# Designing a minibinder against the acetolactate synthase small subunit

A glutamate sits near the end of a strand on our target, the small subunit of acetolactate synthase from Clostridia. That strand and a neighboring helix form most of the site. The starting binder, 65 residues long, lays its own second strand along the target's and brings its first helix against the target's helix.

Target sequence: MAEENTTGLERIFLSALVYNRTGVLLRVASLFARRGYNVISLTVAETENPVYSRITIVSDVEPHKFLQVERQLSKLEDVIKVVKLNESRLVSSELLLIKVHATNSQRTAVLKTINGFGAKVKDIGHTTITAELTGLPSLIDKFIGKMTKHGIIELSRSGLTALESGDTNIKGIEE

Starting binder: MSDRERRLAAFEAFFEAAAEVVRILRRSARRQGRTGHVDATLSVIRSEDDDGDERYSFHLSIRVS

This is the structural model for those sequences.
């Protein structure tokens, strides 16, 4: 049961517009830790207006707590606006670098998998190939899954950055 | 304080905050039965705005396993 403590959790995607101050970052992280919300990724970057930053949070939470998570985040000092992003309405990306075994006899199969996902070959070693893929978390999950049969040596995967698709923006409010 | 000194102070504060966030998320993940491996990237990007002023942007990306 402890190994399955994620059963019943579903992924929530949150975007928070915040004042560009270091204190808010710590308050967000502490909130999620104190409440036991599973943080999968947290990405912070200055917006086009340097007074503000955007925090993108991916977390696994019981669905009945989604509104609570959103409200609690909205109440923190220096948090201006929080929106829950619908996964089907995201423009988002994660970056993956993955190194797999690829001896001479294996290279064609590995390259076929890489090409099939639209990933880029970044390095070909004597016994390895390293590939890069950017895209939605689900695409990257599938790619990692397919690369497993080749023998994954190591991987590195960024947190998610995301915007809501369409003409809407997080400020939404004419200010 | 000069603009250079202000930018250096902000950079140092952001770096310290990022390190603390990593420690918090790692500890929380471990309490939840996860490995607590953290893959974190901090990027500092220097650019110029339309007025020719130097600007420094900070990007933090954290993934927790």
């Amino acid at each position: 049961m402890a190994e399955e403590n994620t059963t019943g959790l579903e992924r929530i995607f949150l975007s928070a517009l915040v004042y560009n101050r270091t204190g808010v970052l710590l308050r967000v992280a502490s909130l999620f830790a104190r409440r036991g919300y599973n943080v999968i990724s947290l990405t912070v970057a200055e917006t086009e207006n340097p007074v503000y930053s955007r925090i993108t949070i991916v977390s696994d939470v019981e669905p009945h707590k989604f509104l609570q998570v959103e409200r609690q985040l909205s109440k923190l000092e220096d948090v201006i606006k929080v929106v829950k992003l619908n996964e089907s309405r995201l423009v988002s990306s994660e970056l993956l670098l993955i190194k797999v075994h690829a001896t001479n006899s294996q290279r064609t199969a590995v390259l076929k998998t890489i090409n099939g996902f639209g990933a880029k070959v970044k390095d070909i070693g004597h016994t390895t190939i390293t590939a890069e893929l950017t895209g939605l978390p689900s695409l990257i999950d599938k790619f990692i899954g397919k690369m497993t049969k080749h023998g994954i040596i190591e991987l590195s995967r960024s947190g998610l950055t995301a915007l809501e698709s369409g003409d809407t923006n997080i400020k939404g409010i004419e200010e | 304080m000069s603009d250079r000194e202000r930018r250096l102070a902000a950079f140092e504060a952001f770096f310290e905050a990022a390190a603390e966030v990593v420690r918090i998320l790692r500890r929380s993940a471990r309490r939840q039965g996860r490995t607590g491996h953290v893959d974190a990237t901090l990027s500092v990007i220097r650019s110029e705005d339309d007025d020719g002023d130097e600007r420094y942007s900070f990007h933090l990306s954290i993934r927790v396993s």

Every structure and outcome here is a computer prediction, untested by experiment. Substitutions are always in the binder, and each mutant is compared with the template, the best design so far.

## 1. Val21Ser

Q: What does Val21Ser do in the binder's helix?

A: Predicted affinity is about the same, so the template stands. Valine touches the target's Leu25, Leu26 and Ala29, while serine reaches only Leu25. The binder's Phe14 now also meets that leucine, which may compensate.

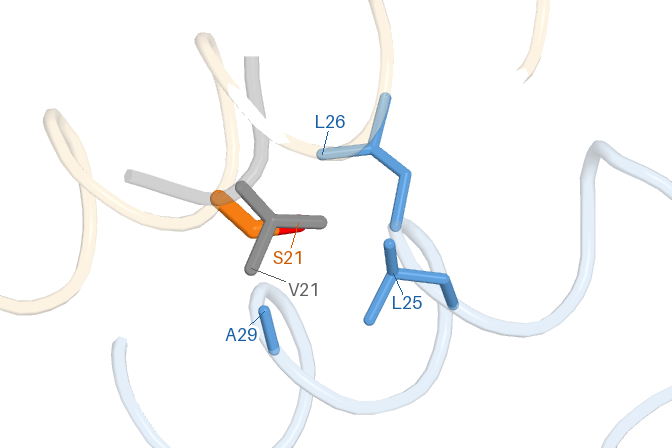
Val21Ser beside target Leu25, Leu26 and Ala29, with the old side chain gray, the new one orange and the target's residues blue. Each close-up shows one of several predicted models, with close polar atoms joined by dashes; the discussion ignores those that don't recur across predictions.

## 2. Ala17Val and Arg55Tyr

Q: What if Ala17Val in the helix is paired with Arg55Tyr in the second strand?

A: Predicted affinity holds level, and neither is kept. Alanine rests on the target's Leu26, whereas valine only grazes Leu25 and Leu26. Tyrosine replaces arginine's salt bridge to the target's Glu46 with a hydrogen bond.

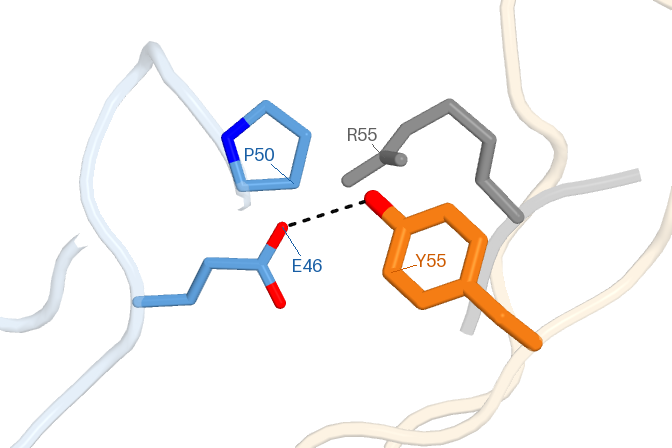
Arg55Tyr with target Glu46 and Pro50.

## 3. Glu20Arg

Q: How does Glu20Arg, a charge reversal in the helix, fare?

A: It leaves predicted binding essentially unchanged and is set aside. Both side chains lean on the target's Leu26, suggesting that their carbon stems matter more here than their charged tips.

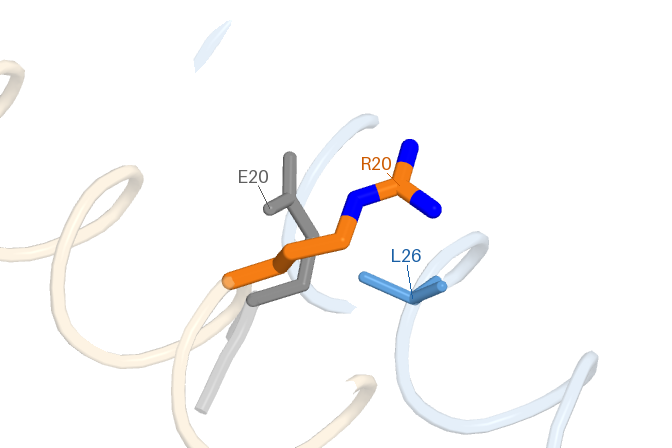
Glu20Arg with target Leu26.

## 4. His59Ala and Ser65Gln

Q: What comes of His59Ala and Ser65Gln, both in the second strand?

A: Predicted affinity rises, and this mutant becomes the template. Alanine keeps histidine's contact with the target's Ala45, and the binder's Ser57 now nestles against the target's Glu46. Position 65 makes no steady contact before or after. A smaller residue at 59 may let the strands settle together, but we cannot credit either substitution alone.

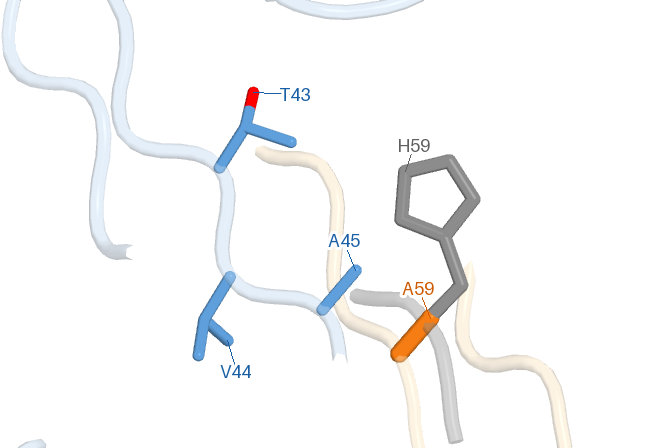
His59Ala with target Thr43, Val44 and Ala45.

## 5. Leu25Lys and Arg55Leu

Q: Suppose we combine Leu25Lys in the helix with Arg55Leu in the strand?

A: Predicted affinity falls sharply, and the pair is dropped. In the template, the binder's Leu25 lies against the target's Ala29 and Val39, and Arg55 forms its salt bridge with the target's Glu46. The mutant cannot be placed reliably on the target, and either change could be responsible.

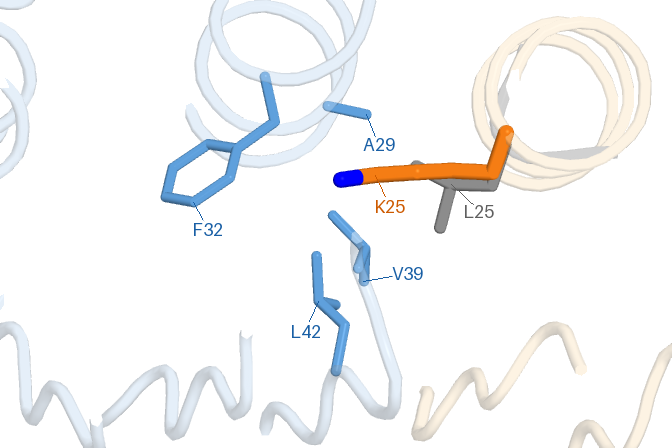
Leu25Lys, overlaid on the earlier design's pose, with target Ala29, Phe32, Val39 and Leu42.

## 6. Leu60Asp

Q: What is the effect of Leu60Asp, midway along the second strand?

A: It is predicted to weaken binding and is not kept. The backbone hydrogen bond to the target's Val44 survives, but aspartate puts a charge against Val44 and the target's Leu25, probably a costly setting for an acid. The binder's Ala17 and Ile24 also lose touch with the target's helix.

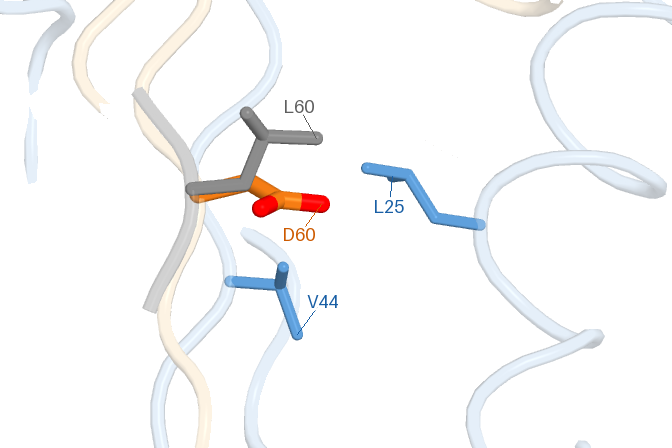
Leu60Asp with target Leu25 and Val44.

## 7. Ala17Val

Q: What does Ala17Val do alone?

A: It is predicted to boost binding and joins the template. Alanine touches the target's Leu26, and valine reaches Thr22 as well, plausibly filling spare room between the helices. Mutant 2 showed no such gain, but it carried Arg55Tyr and came from an earlier template.

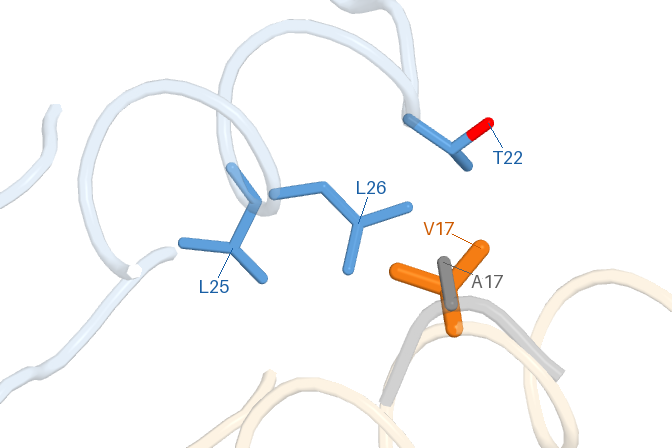
Ala17Val with target Thr22, Leu25 and Leu26.

## 8. Arg55Tyr

Q: And Arg55Tyr alone?

A: Predicted affinity hardly moves, so arginine stays. Tyrosine gives up the salt bridge but lies against the target's Glu46 and hydrogen-bonds to it, while the binder's Phe58 gains contact with the target's Val44. A neutral donor seems an adequate partner for this glutamate.

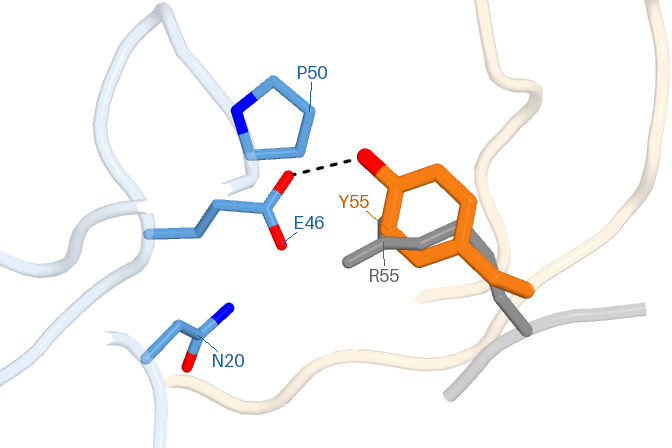
Arg55Tyr with target Asn20, Glu46 and Pro50.

## 9. Arg63Gln

Q: Where does Arg63Gln, late in the second strand, take us?

A: Predicted affinity is lower, and the template is retained. Arginine forms a salt bridge with the target's Glu94 while lying against the like-charged Arg157. Glutamine hydrogen-bonds to Glu94 and touches the target's Gly159 instead. The salt bridge appears to be worth more than the repulsion costs.

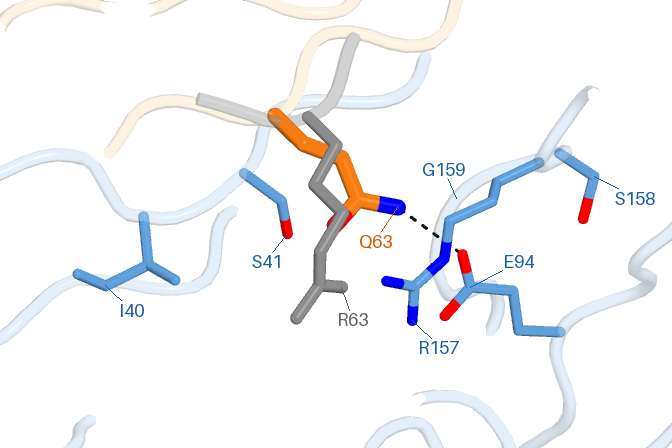
Arg63Gln with target Ile40, Ser41, Glu94, Arg157, Ser158 and Gly159.

## 10. Leu25Lys

Q: What happens with Leu25Lys by itself?

A: It is predicted to diminish binding severely and is discarded. The template's leucine sits among the target's Ala29, Val39 and Leu42, and with lysine there is again no trustworthy placement. This substitution suffices for a large loss, probably because it drives a charge into a hydrophobic patch.

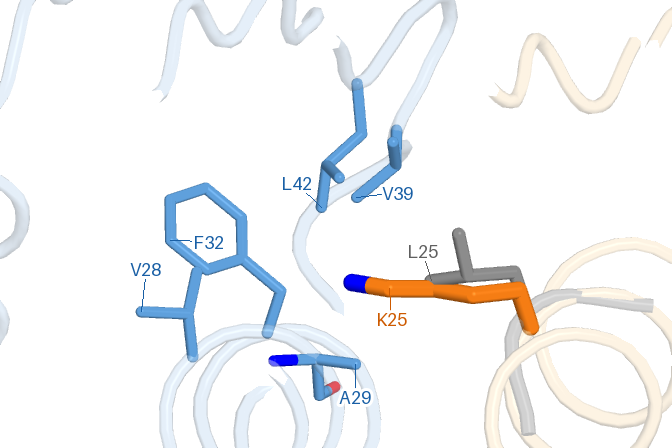
Leu25Lys, overlaid on the earlier design's pose, with target Val28, Ala29, Phe32, Val39 and Leu42.

## 11. Phe14Met

Q: How does the helix respond to Phe14Met?

A: Predicted affinity falls, so phenylalanine remains. Its ring rests on the target's Thr22, which methionine merely brushes. A broad, rigid ring likely covers this spot better than a flexible chain.

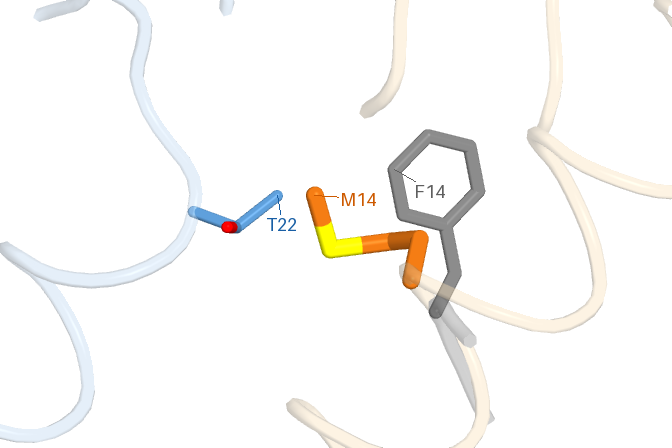
Phe14Met with target Thr22.

## 12. Leu60Glu

Q: What about Leu60Glu, with a longer acid than aspartate?

A: Predicted affinity is much lower, and leucine stays. The backbone bond to the target's Val44 persists, but glutamate presses on the target's Leu25, and the binder's Val17 loses the target's Thr22. Both acids tried here suggest that this nonpolar spot disfavors negative charge.

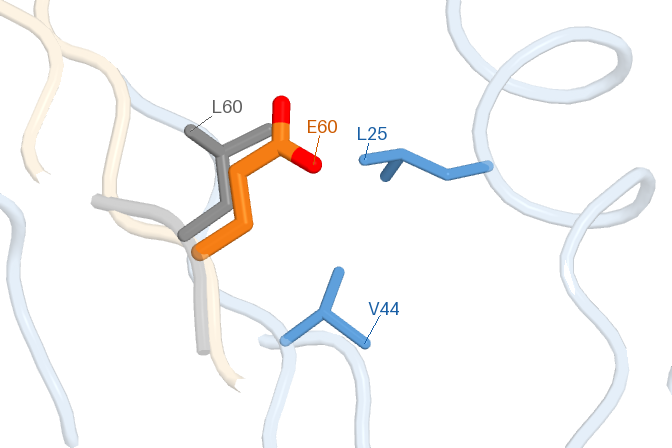
Leu60Glu with target Leu25 and Val44.

## 13. Val64Tyr

Q: What follows from Val64Tyr, near the binder's C-terminus?

A: The mutant is predicted to weaken binding greatly and is dropped. Both residues make the same backbone hydrogen bond to the target's Ile40, which explains nothing. However, the binder's Ile24 loses the target's Ala29 and its Leu25 loses the target's Leu42, so the bulky ring may displace the helix.

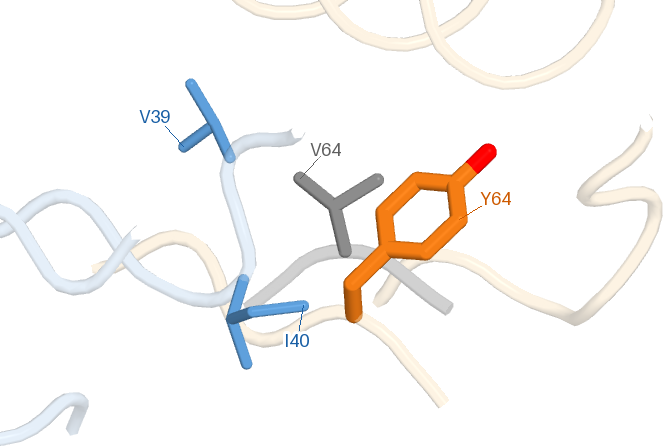
Val64Tyr with target Val39 and Ile40.

## 14. Ser57Asp

Q: What do we expect of Ser57Asp in the second strand?

A: Predicted affinity falls steeply, and serine is retained. Its hydroxyl hydrogen-bonds to the target's Glu46, whereas aspartate loses that bond and sets one negative charge against another. Repulsion is the likely cause.

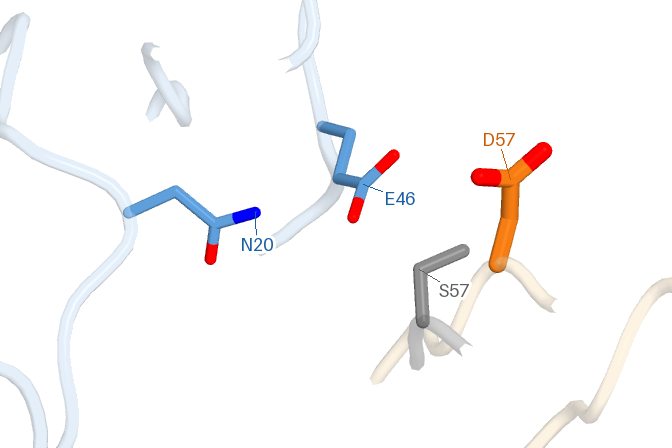
Ser57Asp with target Asn20 and Glu46.

## 15. Glu54Pro

Q: What does Glu54Pro do early in the second strand?

A: It is predicted to strengthen binding and enters the template. Neither residue touches the target steadily, so contacts do not explain the gain. Proline may stiffen the backbone, or removing an acid may help, but both are guesses.

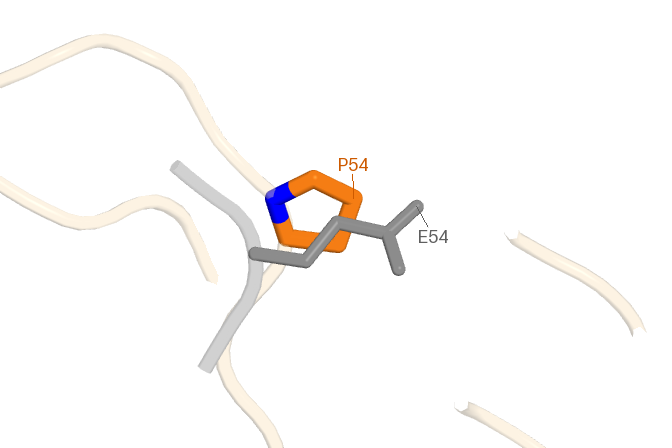
Glu54Pro, with no target residue near enough to be drawn.

## 16. Ser43Thr

Q: How does Ser43Thr play out in the binder's first strand?

A: Predicted affinity stays about level, and the template is unchanged. Neither residue makes steady contact with the target. The binder's Asp39 stops resting on the target's Ser156, at no evident cost.

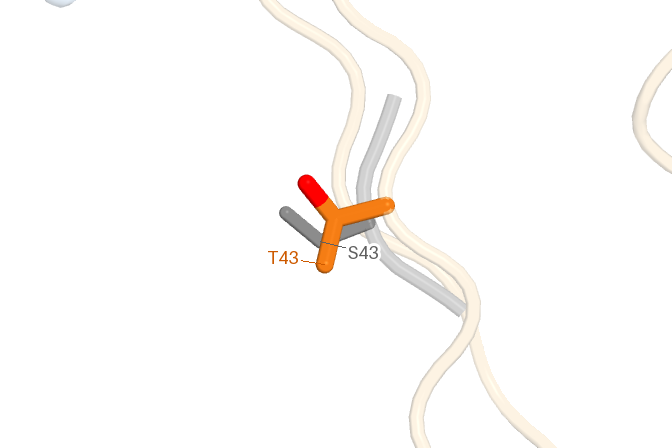
Ser43Thr, with no target residue within drawing range.

## 17. Asp39Gln and Ala59Gly

Q: What if Asp39Gln in the first strand accompanies Ala59Gly in the second?

A: Together they are predicted to diminish binding sharply, and neither is kept. Aspartate touches the target's Ser156 and hydrogen-bonds to the backbone of Arg157. Glutamine keeps that bond, adds one to Ser156 and leans on Arg157. Glycine only skims the target's Val44 and Ala45, where alanine sat against Ala45. Glycine may loosen the strand, or the lost charge near Arg157 may matter; this pair cannot tell us which.

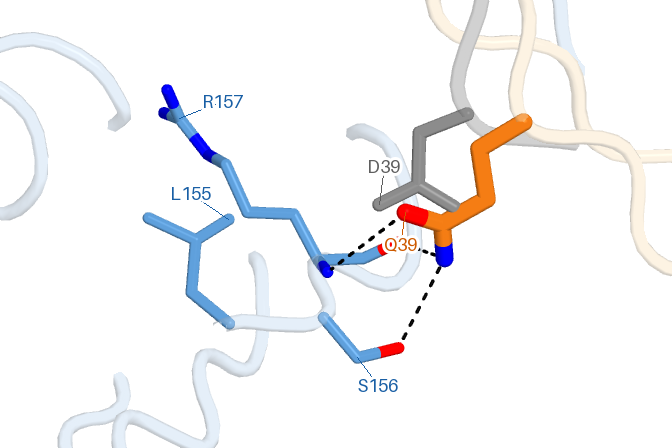
Asp39Gln with target Leu155, Ser156 and Arg157.

## 18. Ile62Phe

Q: What does Ile62Phe bring to the second strand?

A: Predicted affinity is far lower, so isoleucine stays. Phenylalanine keeps the backbone bond to the target's Leu42 and adds contact with the target's Leu25 and Leu42. Meanwhile, the binder's Leu25 loses the target's Ala29 and Leu42, suggesting that the ring crowds it out.

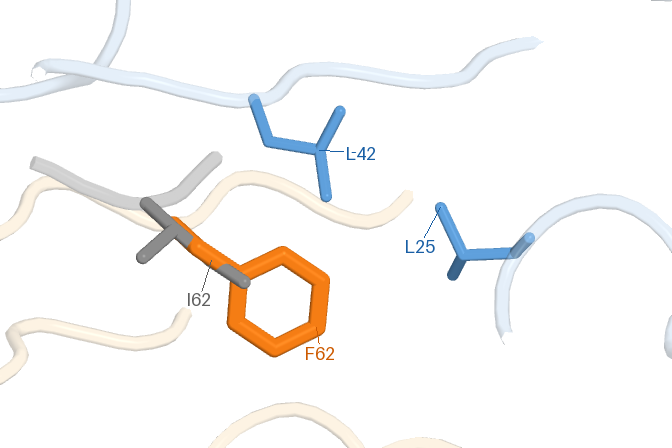
Ile62Phe with target Leu25 and Leu42.

## What this target wants

The best design is mutant 15, carrying Ala17Val, Glu54Pro, His59Ala and Ser65Gln. Its interface is modelled with confidence, and its predicted affinity is far higher than the starting binder's.

Final binder: MSDRERRLAAFEAFFEVAAEVVRILRRSARRQGRTGHVDATLSVIRSEDDDGDPRYSFALSIRVQ

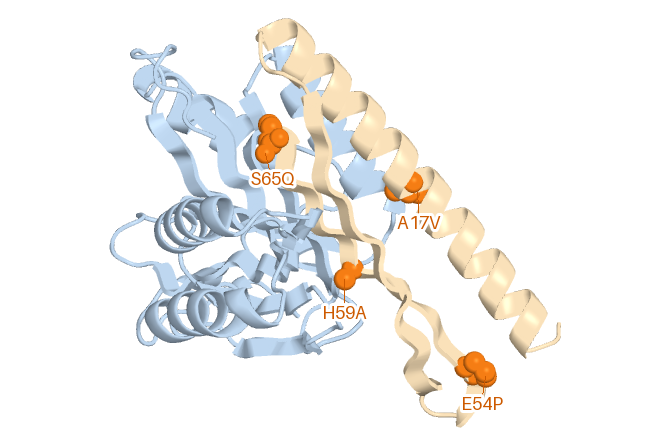
The final complex, with the target pale blue, the binder pale orange and the side chains that differ from the start as orange spheres.

The predictions favor a binder strand whose positions 60, 62 and 64 pair, backbone to backbone, with the target's Val44, Leu42 and Ile40. Leucine, isoleucine and valine suit those positions. Acids at 60 and aromatic rings at 62 or 64 are disfavored, even though the backbone bonds survive. Alanine at 59 and proline at 54 belong to the favored design, though alanine was never tested alone and proline's role is unexplained.

On the binder's helix, the predictions favor leucine over lysine at 25, facing the target's Ala29, Val39 and Leu42, with phenylalanine at 14 and valine at 17 covering the target's Thr22. Positions 20 and 21 tolerate the changes tried.

The target's acids are best met with donors or positive charge: arginine at 63 for Glu94, and arginine or tyrosine at 55 with serine at 57 for Glu46. An acid at 57, facing that glutamate, is strongly disfavored.